Side-chain changes in a minibinder against DLGAP5

The starting design is a 94-residue minibinder that lays its second and third helices against a largely helical site on DLGAP5 from Caligidae.

Target sequence: MNDSGLSVAHFRGLIKETCVQMEELCSSWDKKLLCNSVNYDENFCGQIRSVVGQARILANERGRLTQFKNLVDNYEFGLGEKETTIIDLQGFWEMIDVQNSRNARQISIFGKCGKRSSC

Starting binder: SSEDLRELSEEELERIRELARRIAEKNAPLGPKGFRKLVERIQDYLEGKPRVDDELLFAVWKYRRDIRREKGIKLEDKEVDEEELAEDIEEFLQ

Structure prediction before any mutation:
């Protein structure tokens, strides 16, 4: 019984925060690669593009963040063929959060390696 | 690489769904913490196969939901059997 932490507003906030954070990280690396690619190893650039690509798939129109938005809508408005419950939302979010946390950590590691190479 | 992002064939998807059903049946009663651990372990075992990982996790989530609703299963403070999970995934990867 933790209703104050498991509301529609809470989940919509998580979606917005995750989208913003992931796009900022991905766009930062797009800019770095565009402006400074000659300063990075080709394997490093390939690894960055792979992780950035994976992160953007998560957030794209058919990605898991979009699917989660639809589940939250179904819960809030009683839509969909089968009733969506708060337990369904919590479980789906756990999947997204684990994936995003792994992608963000990998992107952060790239930043540390790049900074050392630049200095 | 671009290989990591390719779409899966219908045959690959059906194999993933079969594995997902097995995992979901064994883990239907997991509470939120247990389910998070299940997700973490699956992602660890499927390192380097992000399309397979993503499709498997979604299928596991969906089938667990369906099983819980159909059978009225209550969530429990249960631990993931990591050796059993590893065996199921290793069999799938062969």
């Amino acid at each position: 019984m933790n209703d104050s932490g498991l509301s529609v507003a809470h989940f919509r906030g998580l979606i917005k925060e995750t989208c913003v954070q992931m796009e900022e990280l991905c766009s930062s690396w797009d800019k770095k690669l565009l402006c400074n690619s000659v300063n990075y190893d080709e394997n490093f650039c390939g690894q960055i593009r792979s992780v950035v690509g994976q992160a953007r798939i998560l957030a794209n129109e058919r990605g898991r963040l979009t699917q989660f938005k639809n589940l939250v809508d179904n819960y809030e408005f009683g839509l969909g063929e089968k009733e969506t419950t708060i337990i369904d939302l919590q479980g789906f979010w756990e999947m997204i959060d684990v994936q995003n946390s792994r992608n963000a950590r990998q992107i952060s590691i790239f930043g540390k390696c790049g900074k050392r190479s630049s200095c | 690489s671009s290989e990591d992002l390719r779409e899966l064939s219908e045959e690959e998807l059906e194999r993933i769904r079969e594995l997902a059903r097995r995992i979901a049946e064994k883990n239907a009663p997991l509470g939120p913490k247990g389910f998070r651990k299940l997700v973490e372990r699956i992602q660890d075992y499927l390192e380097g196969k992000p399309r397979v990982d993503d499709e498997l996790l979604f299928a596991v989530w969906k089938y667990r939901r369906d099983i819980r609703r159909e059978k009225g299963i209550k969530l429990e403070d249960k631990e993931v059997d990591e050796e059993e999970l590893a065996e199921d995934i290793e069999e799938f990867l062969q």

The binder's Phe35, Val39, Leu57, Phe58 and Trp61 cover a nonpolar patch formed by the target's Gly91, Phe92, Met95 and Val98. Around it, binder arginines meet the target's Asp88, Glu94 and Asp97, while binder carboxylates meet its Arg64, Lys82 and Arg102. All structures and binding outcomes here come from a computational model, and none is measured. Each step changes the template, meaning the best binder so far.

Step 1. Engineered into the starting template, p.Arg51His + p.Asp54Glu + p.Phe58Tyr is predicted to loosen binding greatly. The variant cannot be placed reliably on the target. In the template, the binder's Arg51 only grazes target Ile57, Asp54 pairs with target Arg64, and Phe58 rests against that arginine and target Phe92. A hydroxyl may be unwelcome beside Phe92, though the three changes cannot be separated.

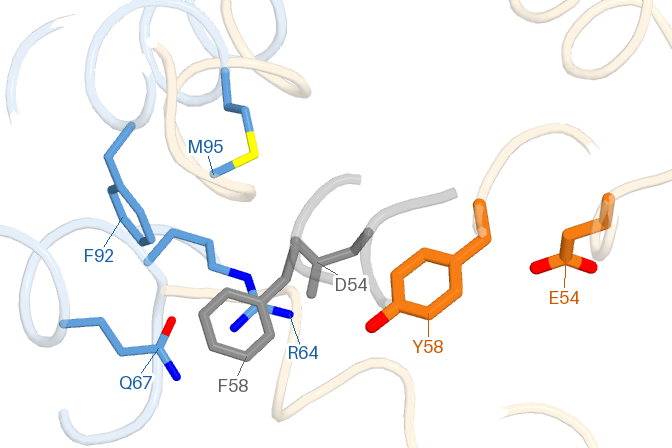
p.Phe58Tyr and p.Asp54Glu overlaid on the template's pose near target Arg64 and Phe92, with old side chains gray, new ones orange and target residues blue. Dashes in these pictures mark polar contacts in a single prediction; some don't hold up in repeat predictions, and the text doesn't count them.

Step 2. Carrying p.Val39Trp + p.Asp53Gln + p.Asp54Glu, the binder is predicted to bind far more weakly than the template. Its Trp39 touches target Met95 and Val98 just as valine did, so the bulk finds no new partner. Neutral Gln53 gives up the salt bridge to target Arg102, and Glu54 trades the one to target Arg64 for a backbone hydrogen bond. Lost charge pairing is a plausible cause.

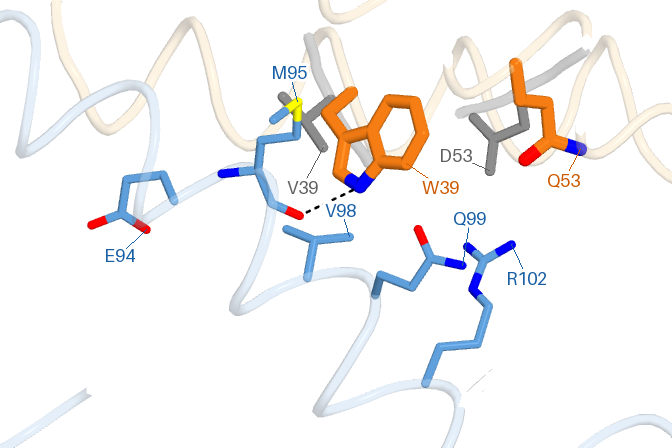
p.Val39Trp and p.Asp53Gln beside target Met95, Val98 and Arg102.

Step 3. Basically, p.Asp4Glu + p.Pro32Ile pushes predicted binding upward. Both original side chains barely reach the target. Glu4, a methylene longer, now hydrogen-bonds to target Ser50, and Ile32 in the second helix lies against target Gln90 and Glu94. Either added contact could explain the gain, and both changes enter the template.

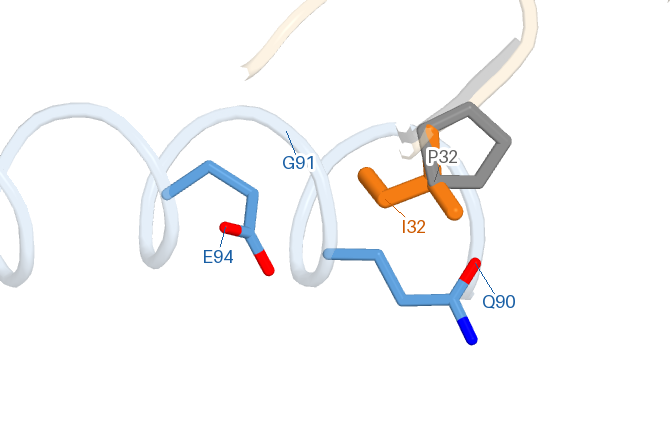
p.Pro32Ile beside target Gln90, Gly91 and Glu94.

Step 4. The model suggests that p.Glu47Asp + p.Asp54Pro + p.Glu55Arg may render the binder much less potent than the template. Its loop residue Asp47 gains a salt bridge to target Arg102, but the third helix loses its charge pairing with target Arg64: Pro54 hardly touches it, and Arg55 finds no lasting partner. Replacing acids with a proline and a like charge probably outweighs the gain.

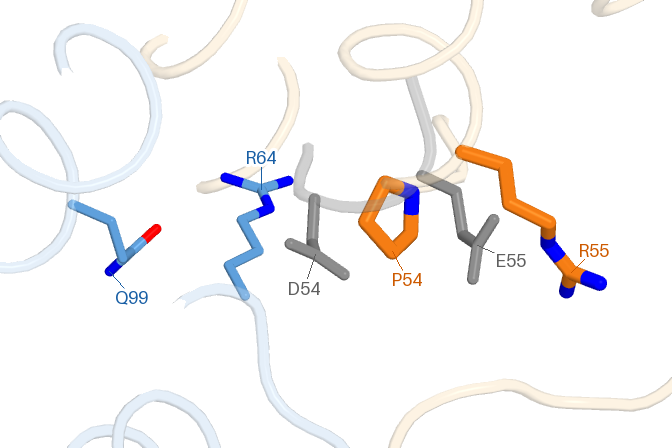
p.Asp54Pro and p.Glu55Arg beside target Arg64 and Gln99.

Step 5. Introduced into the template, p.Glu4Asp + p.Phe35Val + p.Pro50Ile sharply loosens predicted binding. No dependable pose emerges. The changes shorten the binder's reach toward target Ser50, remove the ring lying on target Gly91 and Met95, and replace the proline against target Gln54. Valine may be too short to fill the space that glycine leaves open.

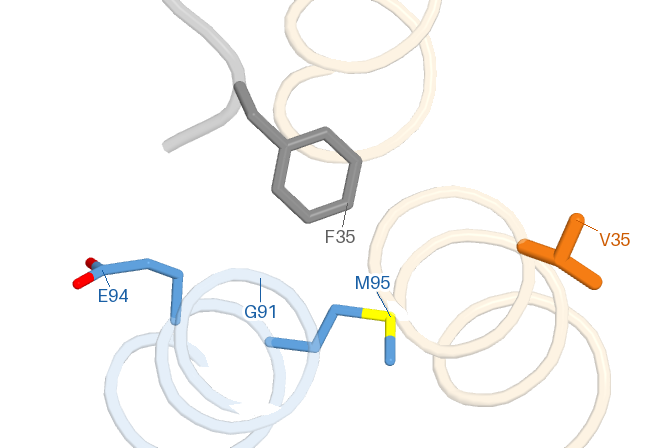
p.Phe35Val overlaid on the template's pose near target Gly91 and Met95.

Step 6. With p.Phe35Asp + p.Gln43Ile + p.Phe58Tyr, the binder is expected to be much weaker than the template. Its position on the target is uncertain. In the template's pose, Asp35 would put a charge against target Met95, Ile43 would lack the amide that hydrogen-bonds to target Arg102, and Tyr58 would bring a hydroxyl toward target Phe92. Any of these could be costly.

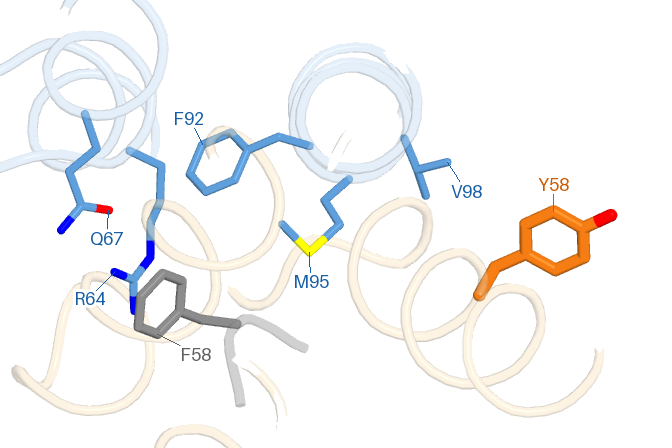
p.Phe58Tyr overlaid on the template's pose near target Arg64, Phe92 and Met95.

Step 7. In essence, p.Phe35Val + p.Glu55Asp pushes computed binding downward. The binder's Val35 no longer covers target Gly91 and Met95 and only brushes Glu94, while Asp55 falls short of a salt bridge to target Arg64. Binder Trp61 also leaves target Met95, although Asp54 gains a hydrogen bond to target Gln99. Both shortened side chains seem to lack the necessary reach.

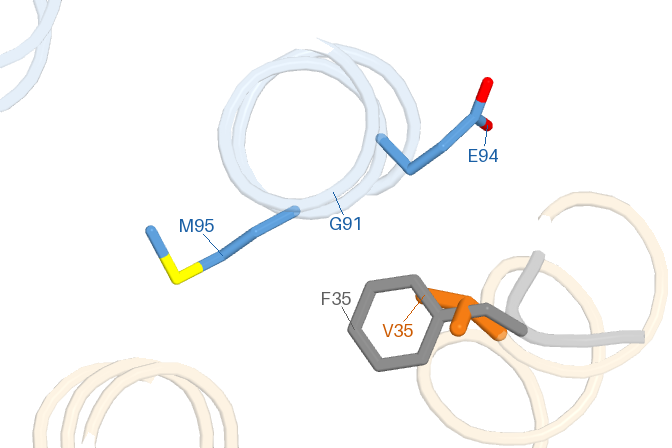
p.Phe35Val beside target Gly91, Glu94 and Met95.

Step 8. By prediction, p.Leu5Phe + p.Phe58Val + p.Leu75Pro may leave the binder far less potent than the template. The model settles on no clear arrangement. The binder's Leu5 had lightly touched target Gln54 and Ile57, Phe58 had rested on target Arg64 and Phe92, and Leu75 on target Ile87. Valine would probably leave a gap at the center, and proline could reshape the loop.

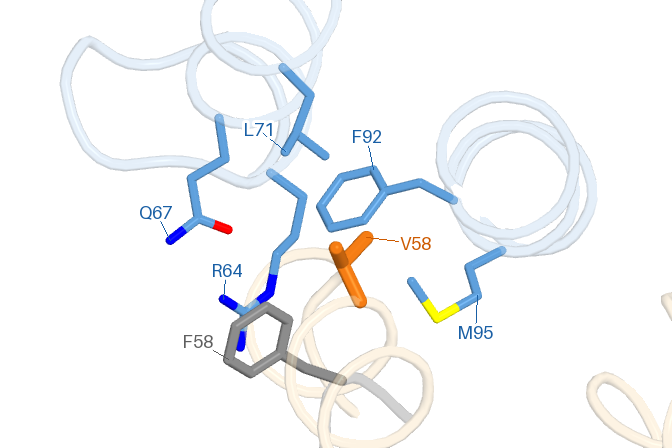
p.Phe58Val overlaid on the template's pose near target Arg64, Phe92 and Met95.

Step 9. Built into the template, p.Glu4Gln + p.Arg36His + p.Glu47Asp is predicted to loosen binding severely. The modelled complex is too uncertain to read. The binder's Glu4 had hydrogen-bonded to target Ser50 and Glu47 had skimmed target Arg102, but Arg36 had more to lose, bridging target Glu94 and Asp97 and lying along Val98. Histidine, shorter and mostly neutral, is unlikely to do the same.

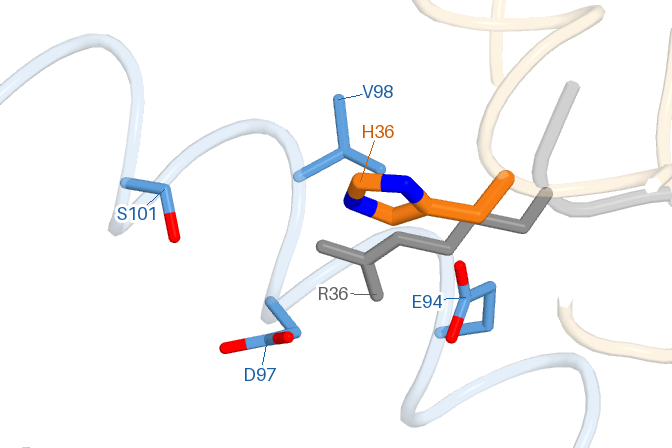
p.Arg36His beside target Glu94, Asp97 and Val98.

Step 10. Carrying p.Leu8Pro + p.Val39Ala + p.Tyr63Ala, the binder is predicted to bind more strongly than the template. Its positions 8 and 63 make no stable target contact before or after. Ala39 keeps target Val98 and releases Met95, which binder Phe58 now reaches, while binder Asp54 gains a hydrogen bond to target Gln99. The smaller residue may let the helices settle closer, though indirect effects of the other changes remain possible. All three enter the template.

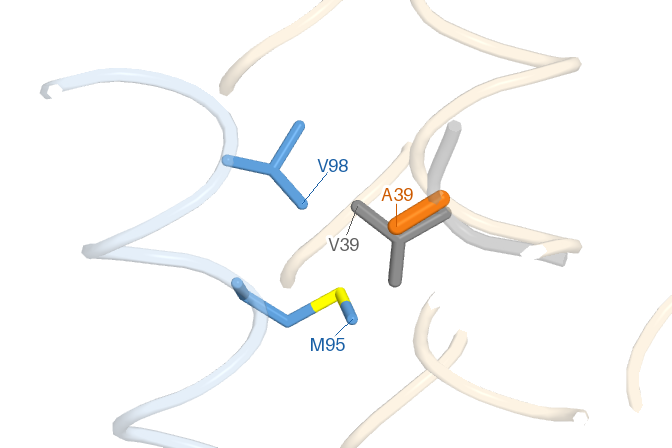
p.Val39Ala beside target Met95 and Val98.

Step 11. Basically, p.Arg68Tyr + p.Arg69Ile drives predicted binding steeply downward. There is no trustworthy pose. Both binder arginines had paired with target Asp88, and Arg69 had also touched target Lys82 and hydrogen-bonded to the backbone of Glu83. Uncharged replacements would leave Asp88 without these counter-charges, which is the likely reason.

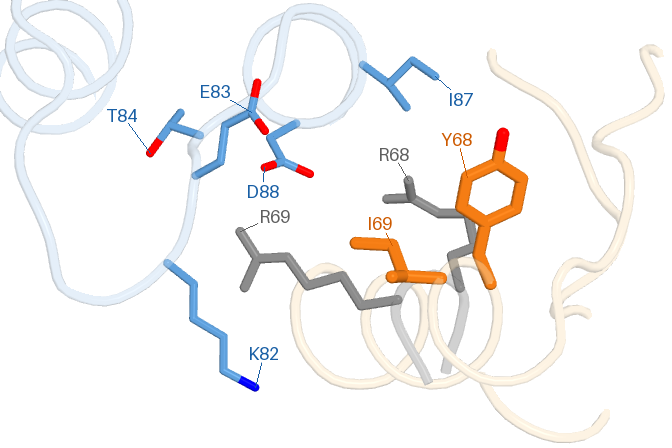
p.Arg68Tyr and p.Arg69Ile overlaid on the template's pose near target Lys82, Glu83 and Asp88.

Step 12. Relative to the template, p.Ile32His + p.Arg36Phe may make the binder much less potent in the model. Its His32 keeps target Glu94 but loses Gln90. Phe36 lies against target Glu94, Asp97 and Val98 but cannot form arginine's salt bridges. Covering carboxylates with a nonpolar ring seems a poor substitute for pairing with them.

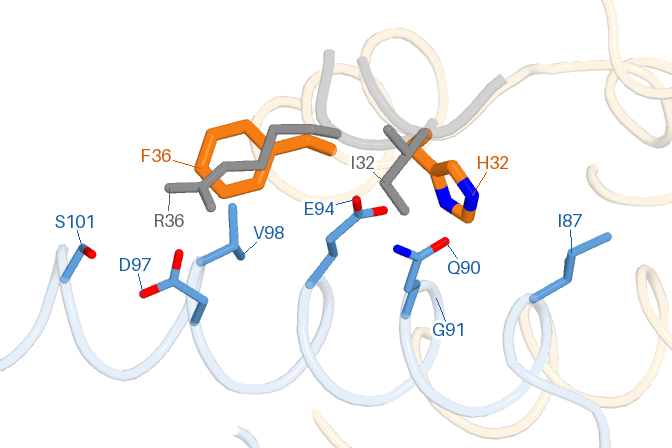
p.Ile32His and p.Arg36Phe beside target Gln90, Glu94, Asp97 and Val98.

Step 13. Engineered into the template, p.Ser1Gln + p.Leu5Tyr + p.Trp61Leu greatly loosens modelled binding. Binder position 1 stays clear of the target. Tyr5 gains target Ser50 and a hydrogen bond to the Gly53 backbone but leaves Gln54 and Ile57, and binder Glu4 loses its bond to Ser50. Leu61 touches target Gly91, Phe92 and Met95, yet lacks the indole's reach to Leu71 and its hydrogen bond to the Asp88 backbone, plausibly the main loss.

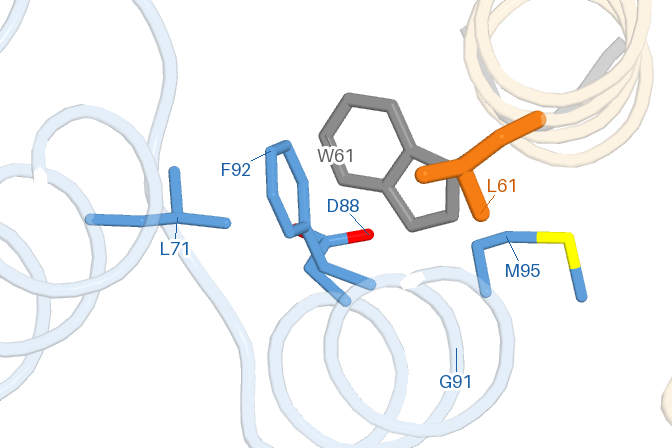
p.Trp61Leu beside target Leu71, Asp88, Gly91, Phe92 and Met95.

Step 14. Bearing p.Leu57Ile + p.Phe58Leu, the binder is probably far weaker than the template, by the model's estimate. Its Ile57 holds target Met95 but loses Gln99, and Leu58 keeps target Arg64, Phe92 and Met95 but loses Ile96. Binder Trp61 also drops its hydrogen bond to the target backbone. Both changes stay hydrophobic, which suggests that shape matters on this patch.

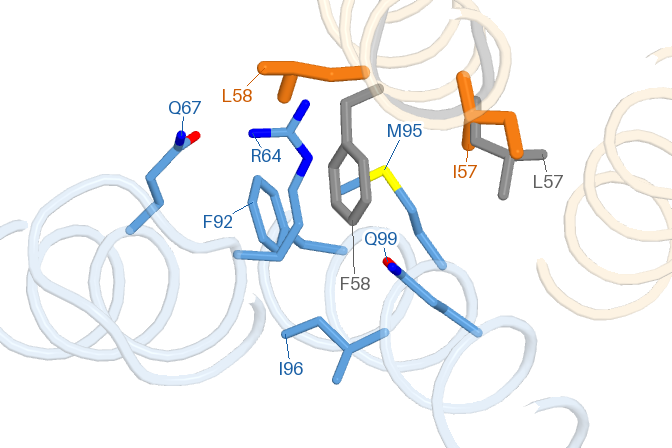
p.Leu57Ile and p.Phe58Leu beside target Phe92, Met95, Ile96 and Gln99.

Step 15. Put simply, p.Pro50Gly + p.Arg65Glu pushes expected binding downward. The binder's Gly50 loses proline's contact with target Gln54. Glu65 still lies against target Asp88, but now sets one negative charge near another. Repulsion and lost packing probably both contribute, and a new salt bridge from binder Glu47 to target Arg102 does not make up the difference.

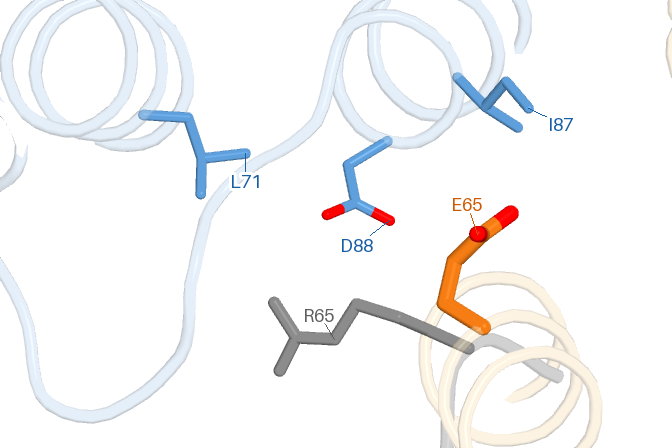
p.Arg65Glu beside target Ile87 and Asp88.

Step 16. In the prediction, p.Glu40Asp + p.Glu55Tyr + p.Trp61His may render the binder far less potent than the template. How it would sit is unresolved. The binder's Glu40 had rested on target Val98, and Glu55 had paired with target Arg64 through a charge that tyrosine lacks. Histidine can donate a hydrogen bond, but is probably too small to span target Leu71, Asp88, Gly91 and Phe92 as Trp61 does.

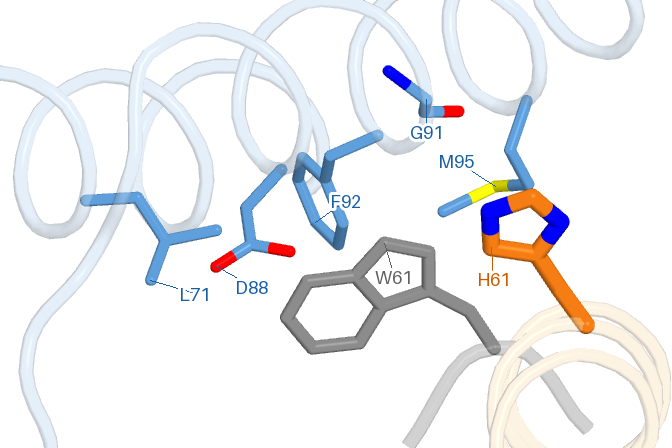
p.Trp61His beside target Leu71, Asp88, Gly91 and Phe92.

Step 17. Placed in the template, p.Phe35Val + p.Arg36His + p.Gln43Ala is computed to loosen binding drastically. No convincing complex forms in the model. The binder's second helix gives up the ring on target Gly91 and Met95, the charge facing target Glu94 and Asp97, and the amide bonding to target Arg102 and the Val98 backbone. Together these losses probably leave it too little grip.

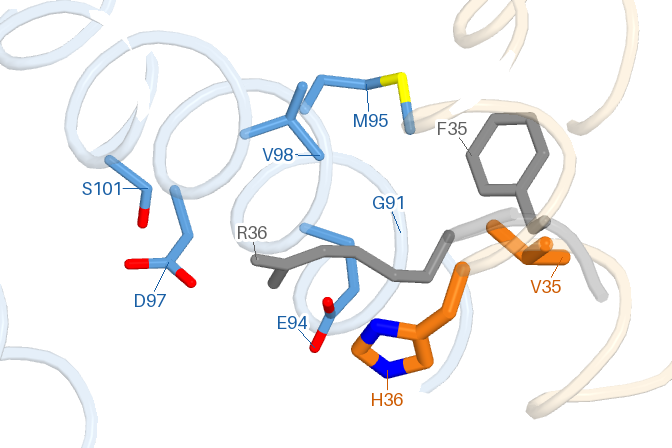
p.Phe35Val and p.Arg36His overlaid on the template's pose near target Glu94, Met95 and Asp97.

Step 18. Carrying p.Ala39Gly + p.Gln43Glu, the binder is expected to be much weaker than the template. Its Gly39 loses target Val98 and may make the helix less stable. Glu43 forms a salt bridge with target Arg102 but cannot donate glutamine's hydrogen bond to the Val98 backbone. Farther off, binder Glu55 parts from target Arg64, and Asp54 and Leu57 lose contacts with target Gln99, suggesting a wider shift.

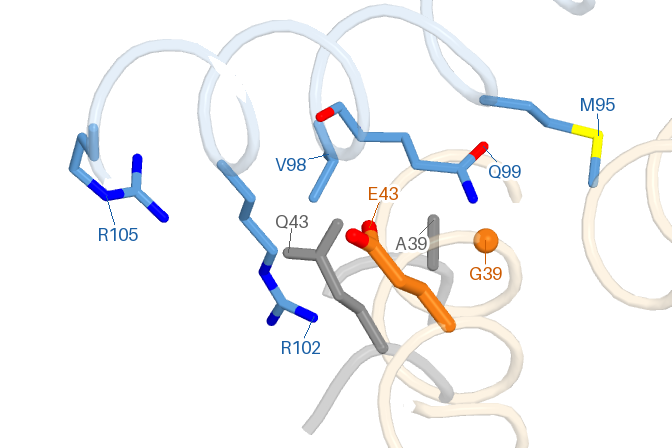
p.Ala39Gly and p.Gln43Glu beside target Val98, Gln99 and Arg102.

The best design overall is the template from step 10, carrying p.Asp4Glu + p.Leu8Pro + p.Pro32Ile + p.Val39Ala + p.Tyr63Ala. It is predicted to bind better than the starting design, with a confidently modelled interface.

Final binder: SSEELREPSEEELERIRELARRIAEKNAPLGIKGFRKLAERIQDYLEGKPRVDDELLFAVWKARRDIRREKGIKLEDKEVDEEELAEDIEEFLQ

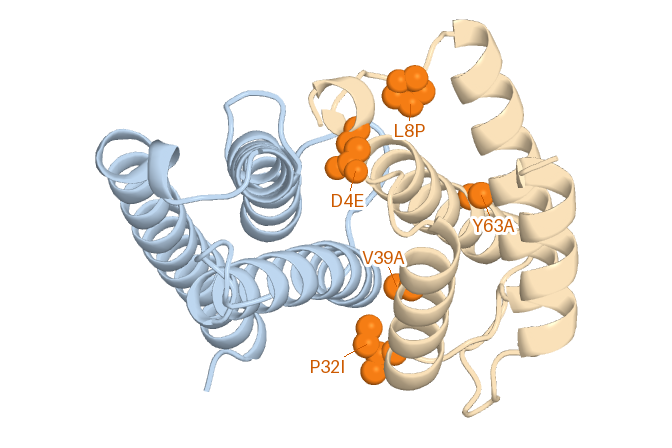
The final complex, with the target pale blue, the binder pale orange and side chains that differ from the start as orange spheres.

Since every step combines changes, the preferences of single positions remain inferences. The predictions favor a binder that covers the target's Gly91, Phe92 and Met95 with large aromatics, namely Phe35, Phe58 and Trp61, whose indole also bonds to the target backbone. Leucine suits binder position 57 alongside them, and position 39 appears to want a small side chain, with alanine against target Val98.

At the rim, the predictions favor matched charge and sufficient reach. That means binder Arg36 for target Glu94 and Asp97, binder Arg65, Arg68 and Arg69 around target Asp88, and binder Asp54 and Glu55 for target Arg64. The binder's Gln43 suits target Arg102 and the Val98 backbone, while its Glu4 and Ile32 extend the interface to target Ser50 and Gln90.

The predictions argue against shrinking the binder's aromatics or making them more polar, putting tryptophan or glycine at its position 39, removing the rim charges, and placing an acid beside the target's Asp88.